# A three-helix minibinder against a TipAS antibiotic-recognition domain

The target, a TipAS antibiotic-recognition domain-containing protein from the Terrabacteria group: MEQQIELLTLKKERLESLINFAESIREMEINNMEFTAFDKKKIDNYKKQAKAFWGDTEAFKEFQEKTRNISEVSIINQQLMMIFAAFGKIKSDNYDSKEAQTLVKKLQDFITNHFYHCSNDILLSLGKMYMDDSDFTQNIDGFAGEGTALFVNKAIECYCQ

The starting binder, of 68 residues: SEEERRRLRRGLRLARRILRPFSRRSPMARKYARRLERHLRSSDPRSPETALALAIHAIIFAFWEMSQ

A model of the two together, with the target as the first chain:
């Protein structure tokens, strides 16, 4: 009984985070294709989070160059695609390696921190979509190198065992 | 429950509304706007939670496509 109540509570929290994110989308300036952020505080906060996430590495310097004059959504987008690029750099290795599994956790934490609570069930669905949906595959592999989406899915499947 | 389901379906309709204007410029936006339309008509077998998560990623990737 106590264990079943915990499971239902976790499912409720997951649903609430998805619903809250969907409702917050309408507050974005989506009408203009530039996705211009009018909240400088949000942009500064996202850049602070990116520095904490990437540190003072070459990846962070690359992030700063690519995000000098873009919207808050474009900042988040660039960070997500940099995670896929990191997978691409190791895709010739084993998908069950410590490096690959660390990147899967990084992906899951990124989605949770910026979008919604990313359960393992959702993560598995995303991994399958990255591999099976040609539009997702082309966007990932076009940025991160051919075969990256397949590698990501396999690493996710290993992570969620 | 019922309130969560109502809010989730409202989120799905909003995601479709966001994606529709990008349909000419983004294959991702076009594909997922149609998928959300099928789900709202109860023809998509996916759960609403999964459908919304996928739609959020379609929005993000539509942005990526158009910013390149």
């Amino acid at each position: 009984m106590e264990q079943q109540i915990e499971l239902l509570t976790l499912k409720k929290e997951r649903l609430e985070s998805l619903i809250n994110f969907a409702e917050s989308i309408r507050e974005m300036e989506i009408n203009n294709m530039e996705f211009t952020a009018f909240d400088k505080k949000k942009i500064d906060n996202y850049k602070k989070q990116a520095k904490a996430f990437w540190g003072d590495t070459e990846a962070f310097k690359e992030f700063q160059e690519k995000t000098r004059n873009i919207s808050e959504v474009s900042i988040i987008n660039q960070q997500l695609m940099m995670i896929f690029a990191a997978f691409g750099k190791i895709k010739s290795d084993n998908y069950d390696s410590k490096e690959a599994q660390t990147l899967v956790k990084k992906l899951q934490d990124f989605i949770t921190n910026h979008f919604y609570h990313c359960s393992n069930d959702i993560l598995l669905s995303l991994g399958k979509m990255y591999m099976d949906d040609s539009d997702f595959t082309q966007n990932i592999d076009g940025f991160a190198g051919e075969g990256t989406a397949l590698f990501v899915n396999k690493a996710i499947e290993c992570y969620c065992q | 429950s019922e309130e969560e389901r109502r809010r989730l379906r409202r989120g799905l309709r909003l995601a479709r509304r966001i994606l529709r204007p990008f349909s000419r410029r983004s294959p991702m936006a076009r594909k997922y706007a149609r998928r959300l339309e099928r789900h709202l008509r109860s023809s998509d077998p996916r759960s609403p939670e999964t459908a919304l998560a996928l739609a959020i990623h379609a929005i993000i990737f539509a942005f990526w496509e158009m910013s390149q």

The site was largely helical. Binder helix 3 lay against hydrophobic target residues, including L18, F21, Y116 and M129. Helix 1 met the target's I19 to R26 stretch, and helix 2 faced its acidic D133 and D135. All structures and binding effects described here were computed, not measured.

## The charged rim and helix 3

The first variant replaced R with E at position 7 and R with N at position 35, and predicted binding moved upward. Binder R7 had rested against target I19, and R35 had formed a salt bridge with target D133. Neither new residue kept a steady contact, so the contacts did not explain the gain. This became the running best.

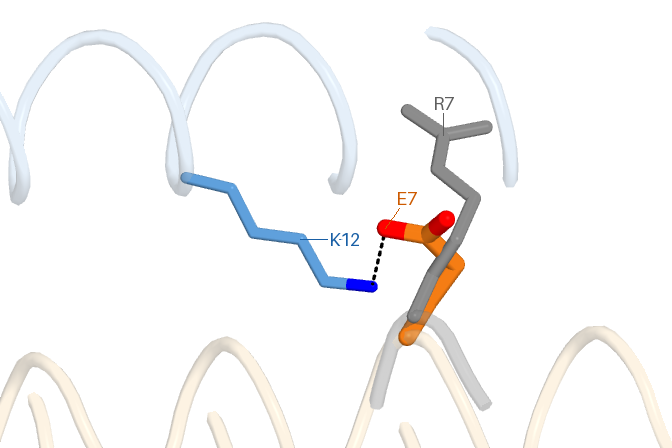
R to E at position 7 near target K12, with the old binder laid onto the new pose; old side chains are gray, new ones orange and target residues blue. These views use one predicted model apiece and draw its polar contacts as dashes; the text counts only contacts that most of the models share.

Replacing E with L at position 7, E with K at 49 and A with L at 53 seemed highly unfavorable to predicted binding. The variant could not be placed reliably. Binder E7 had been free of the target, E49 had grazed target I122, and A53 had sat against target Y116, where leucine may have lacked room.

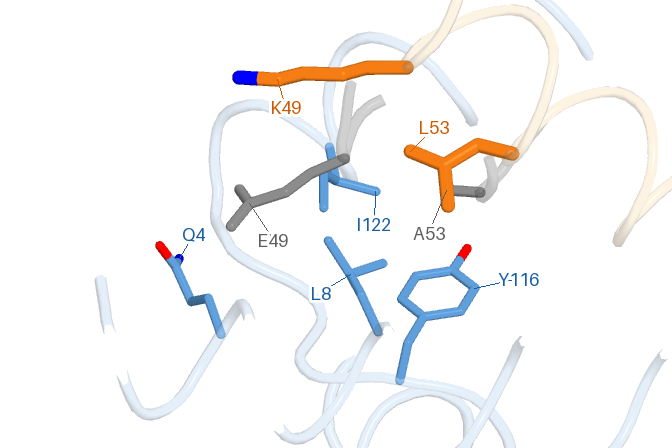
A to L at 53 and E to K at 49, laid onto the earlier pose, with target Y116 and I122.

With K to R at position 31, H to F at 39 and F to R at 63, the binder was expected to bind more tightly. Binder R31 kept the salt bridge to target D135 but not D133. Where H39 had made no lasting contact, F39 lay against target K128, M129 and D132. R63 retained the phenylalanine's contacts with target F35 and V73 and added a salt bridge to E29, as did binder R25. Added burial and charge pairing may both have helped, and all three replacements were carried forward.

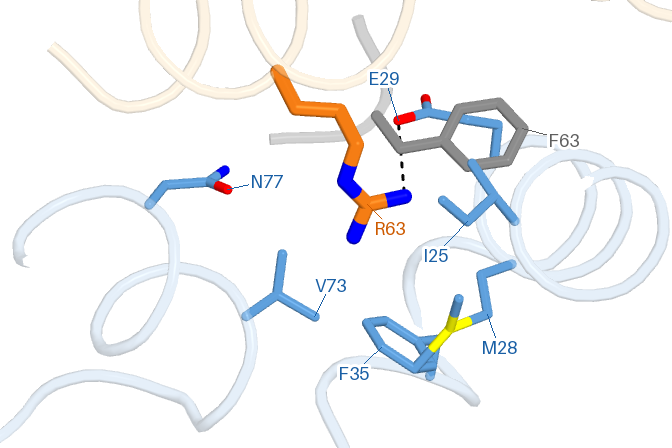
F to R at 63, with the old binder laid onto the new pose, near target E29, F35 and V73.

## Around target A22 and F136

After I to L at position 18, M to L at 28 and Y to I at 32, predicted binding fell sharply, and no dependable pose emerged. Binder I18 had touched target A22, while M28 had no steady partner. Y32 had lain against target D135 and F136 and hydrogen-bonded to N139. Isoleucine cannot make that side-chain bond, a possible cause.

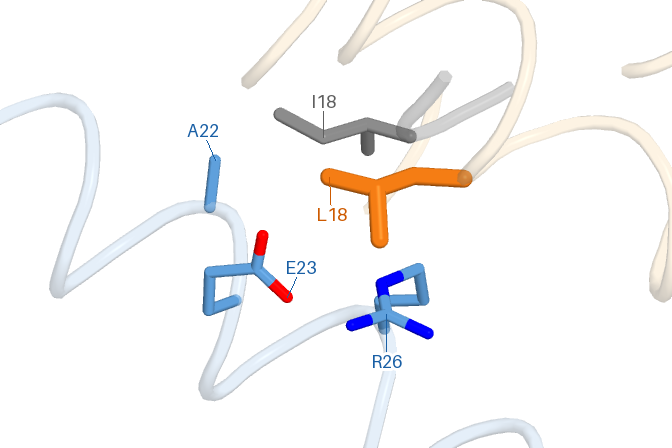
I to L at 18, laid onto the earlier pose, with target A22, E23 and R26.

For F to V at position 39, A to K at 53 and R to I at 63, the predicted direction was steeply downward. Binder V39 lost the phenylalanine's contacts, and I63 kept only target V73, giving up the E29 salt bridge. K53 added contacts with target L18 and the H117 backbone, but put a long, charged chain among hydrophobic residues. The pose shifted, and binder Y32 lost its bond to target N139.

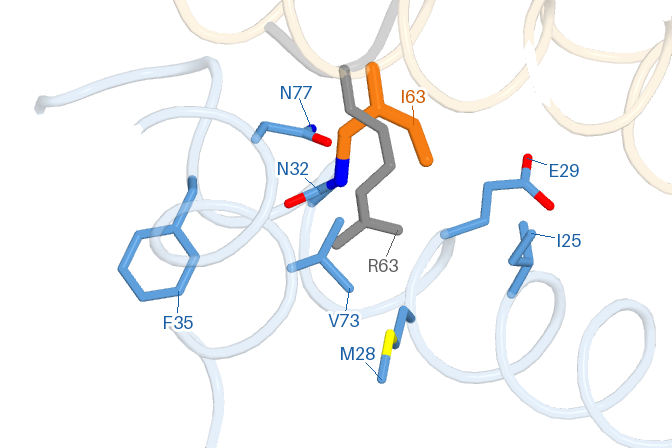
R to I at 63, with target E29, F35 and V73.

Replacing I with L at position 18, D with R at 44 and F with M at 61 seemed favorable to modelled binding. Binder L18 reached beyond target A22 to I25 and R26, so this leucine was probably not, on its own, behind the earlier collapse. Position 44 stayed clear of the target. M61 gave up target F84, kept Y130, F136, N139 and I140, and gained a backbone hydrogen bond with N139; flexible methionine may have fitted this pocket more easily. The variant became the running best.

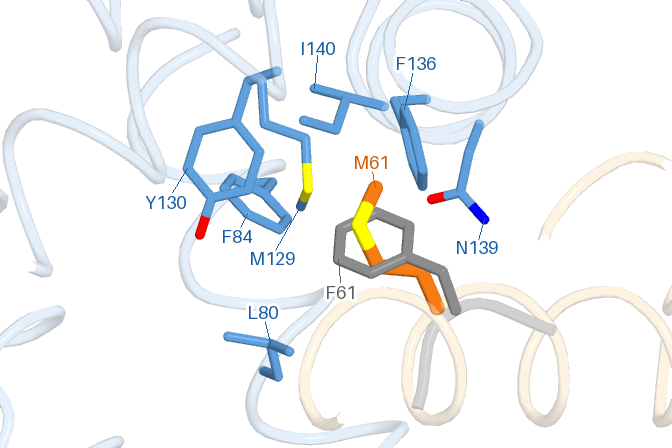
F to M at 61, with target F84, Y130, F136, N139 and I140.

## Helix 3 and its flanks

With N to F at position 35 and I to W at 60, the binder was expected to bind less tightly. Binder F35 added target M129 and D132 but lost the asparagine's hydrogen bond to D135. W60 extended from target F115 to I76 and N77. Meanwhile, binder L52 lost target I19 and A22, suggesting that the added bulk unsettled helix 3.

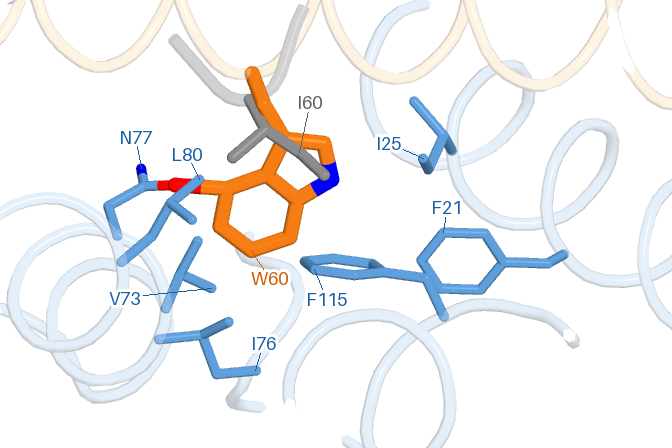
I to W at 60, with target I76, N77 and F115.

Predicted binding was reduced after R to Y at position 17 and E to D at 49. Binder Y17 hydrogen-bonded to target E23 and R26, relieving a like-charge approach to R26 but sacrificing the E23 salt bridge. The shorter D49 only brushed target L18, against which glutamate had rested. Either loss could have mattered.

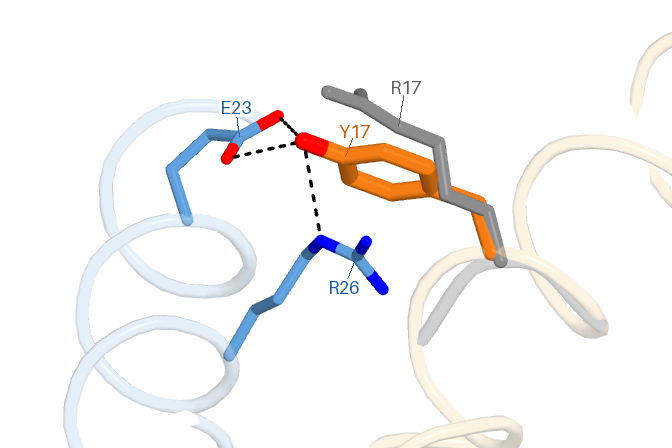
R to Y at 17, with target E23 and R26.

N to P at position 35, F to M at 39 and L to F at 52 sent predicted binding far downward, leaving the pose uncertain. Binder N35 and F39 had covered the target surface from K128 to F136, and L52 had met target L18, I19 and A22. Proline lacks a backbone amide hydrogen and may have disrupted helix 2.

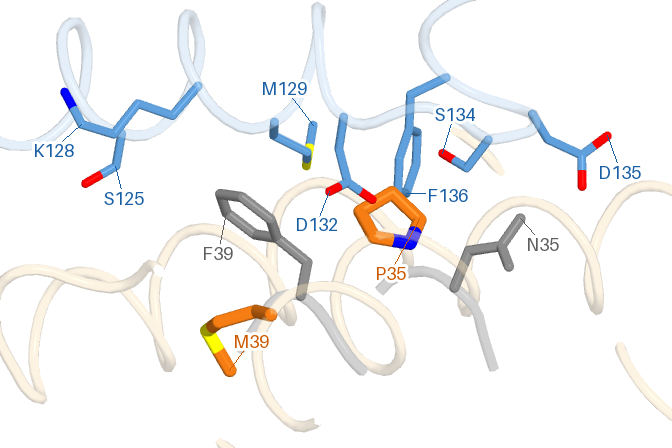
N to P at 35 and F to M at 39, laid onto the earlier pose, with target K128, M129, D135 and F136.

In the running best, L to F at position 52 with R to F at 63 appeared strongly unfavorable to computed binding. Binder F52 kept target L18 and I19 but lost A22. F63 touched target M33 in place of F35 and could not pair with E29. Helix 1 also lost target I25, R26 and I30, so the disturbance apparently spread.

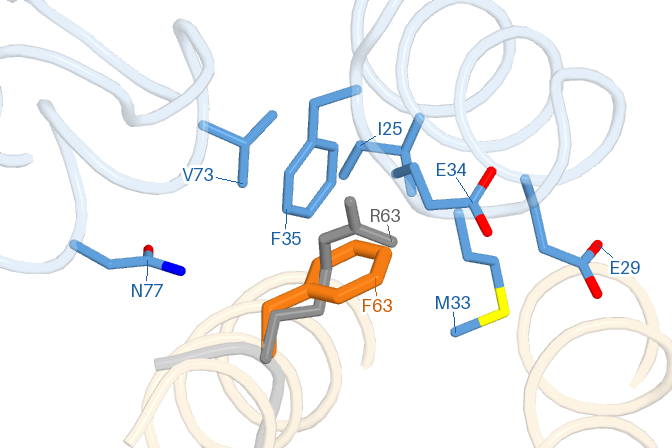
R to F at 63, with target E29, M33 and F35.

With E to S at position 49 and R to K at 63, weaker binding was expected. Binder S49 made only glancing contact with target L18. K63 preserved the salt bridge to target E29 but lost F35. Charge alone may not suffice at 63, although the serine could equally have been responsible.

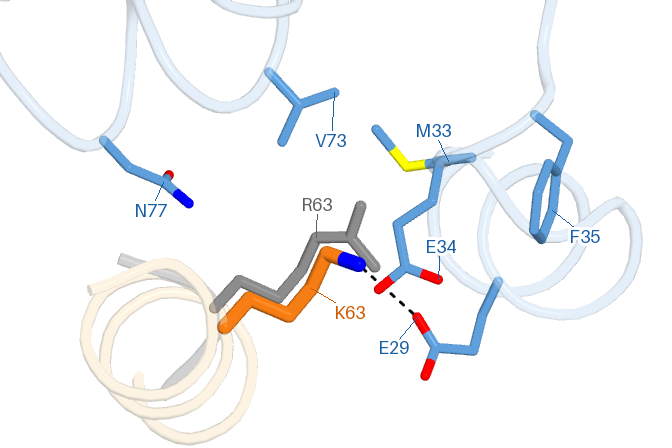
R to K at 63, with target E29 and F35.

## Helices 2 and 3 across the site

Predicted binding was about unchanged after L to A at position 36, S to E at 42 and E to A at 65. Binder L36 had only skimmed target M129 and F136, and alanine still skimmed F136. E42 brought a like charge near target D132, and A65 lost the hydrogen bond to target N139. These positions seemed tolerant, but the running best stayed in place.

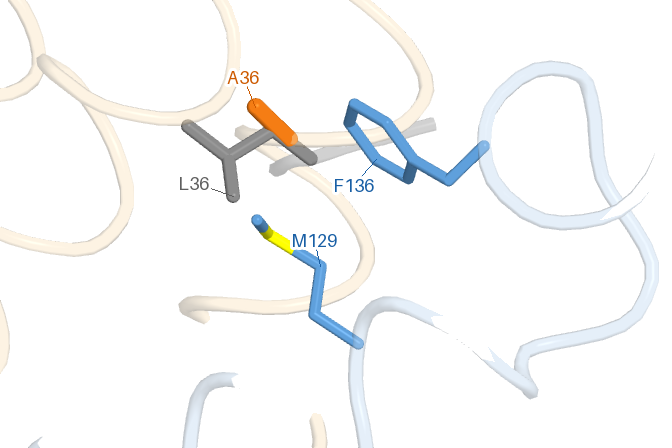
L to A at 36, with target M129 and F136.

A to K at position 58 and I to F at 59 gave no clear change in predicted binding. Binder K58 kept target F136, reached M129 and formed salt bridges with D133 and D135. F59 added target E29 and F35 to I25. However, binder Y32 and N35 both lost target F136, perhaps offsetting the gains. The pair was not kept.

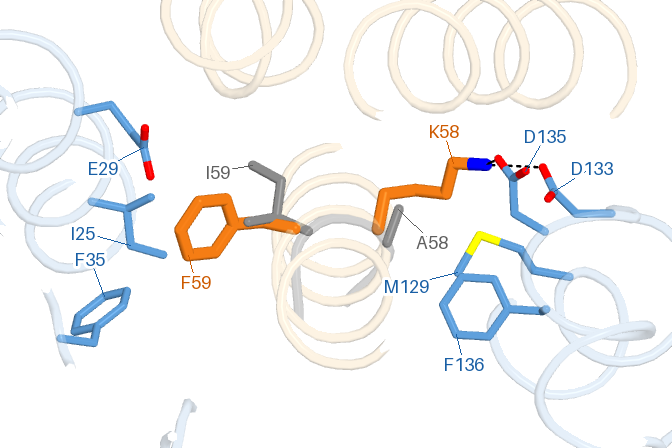
A to K at 58 and I to F at 59, with target E29, F35, D133, D135 and F136.

Replacing E with K at position 49, A with V at 53 and I with N at 56 seemed very damaging to predicted binding, and no reliable placement was found. Binder E49 had touched target L18, and A53 had nestled against target Y116 and I122. I56 had filled a patch formed by target L18, F21, A22, I25 and Y116, a poor setting for polar asparagine.

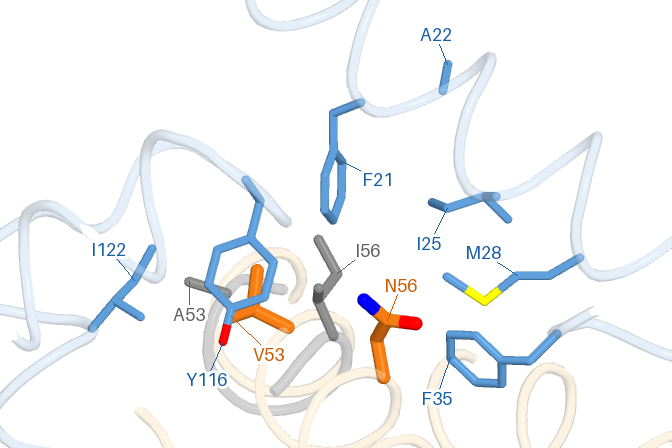
I to N at 56 and A to V at 53, with target F21, I25, Y116 and I122.

With N to E at position 35, E to R at 49 and I to E at 56, the binder was expected to bind far less tightly. Its position was again uncertain. On the previous pose, binder E35 would face acidic target D135, R49 would reverse the charge beside target L18, and E56 would bury a charge in the hydrophobic patch.

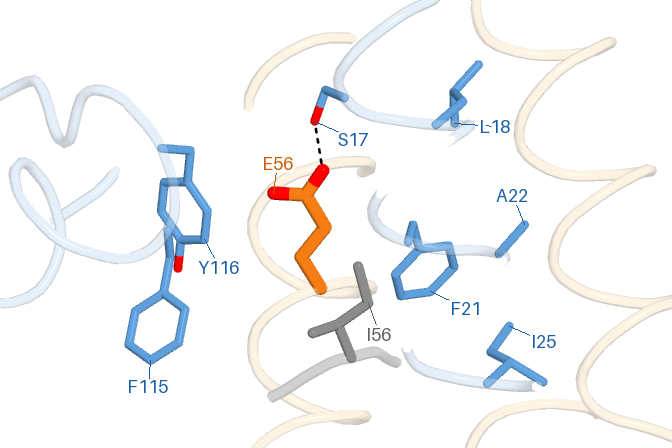
I to E at 56, with target L18, F21, I25 and Y116.

Modelled binding dropped greatly after R to S at position 38 and M to S at 61. Binder R38 had scarcely reached target D133, and S38 had no steady contact. S61 retained only target F136, losing Y130, N139 and I140. Emptying that pocket was the likelier cause.

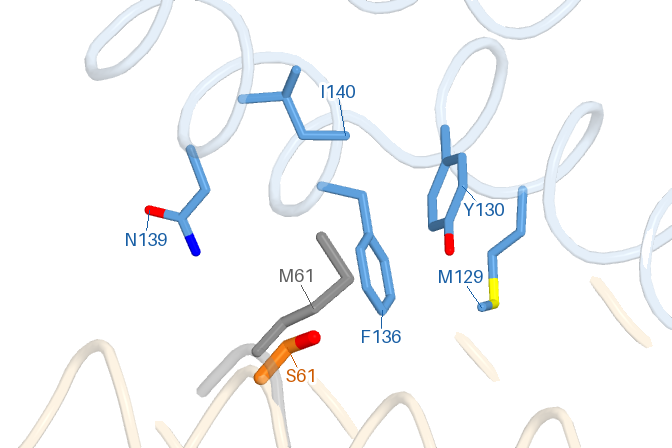
M to S at 61, with target Y130, F136, N139 and I140.

## What the target wants

The overall best combined the first, third and sixth variants and was predicted to bind far better than the start: SEEERRELRRGLRLARRLLRPFSRRSPMARRYARNLERFLRSSRPRSPETALALAIHAIIMARWEMSQ

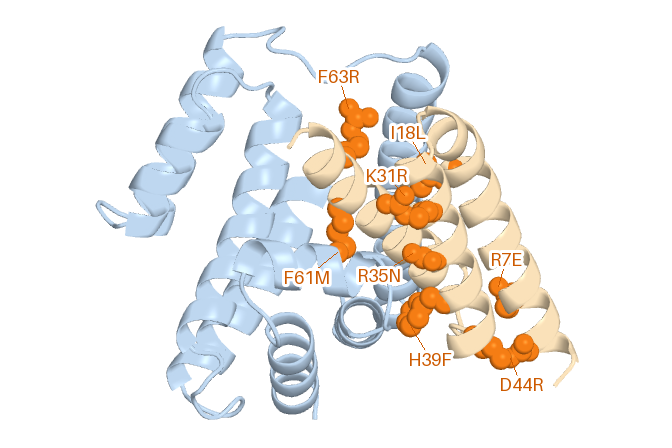
The final complex, target pale blue and binder pale orange, with side chains that differ from the start as orange spheres.

Because replacements came in groups, individual preferences remained inferences. The predictions favored a hydrophobic face on binder helix 3: leucine at 52, small alanine at 53 beside target Y116, isoleucine at 56 and 60, and methionine at 61 near target F136 and I140. Binder H57 and W64 also made broad contacts but were never varied.

Around that core, the predictions favored arginine at binder 63 and 17, pairing with target E29 and E23, and glutamate at 49 beside target L18. On helix 2, they favored tyrosine at 32 and asparagine at 35, bonding to target N139 and D135, and phenylalanine at 39 against target M129.

The predictions argued against extra bulk at binder 52, 53 or 60, polar residues at 56, a small side chain at 61, proline at 35, and shortening or reversing the charge of E49.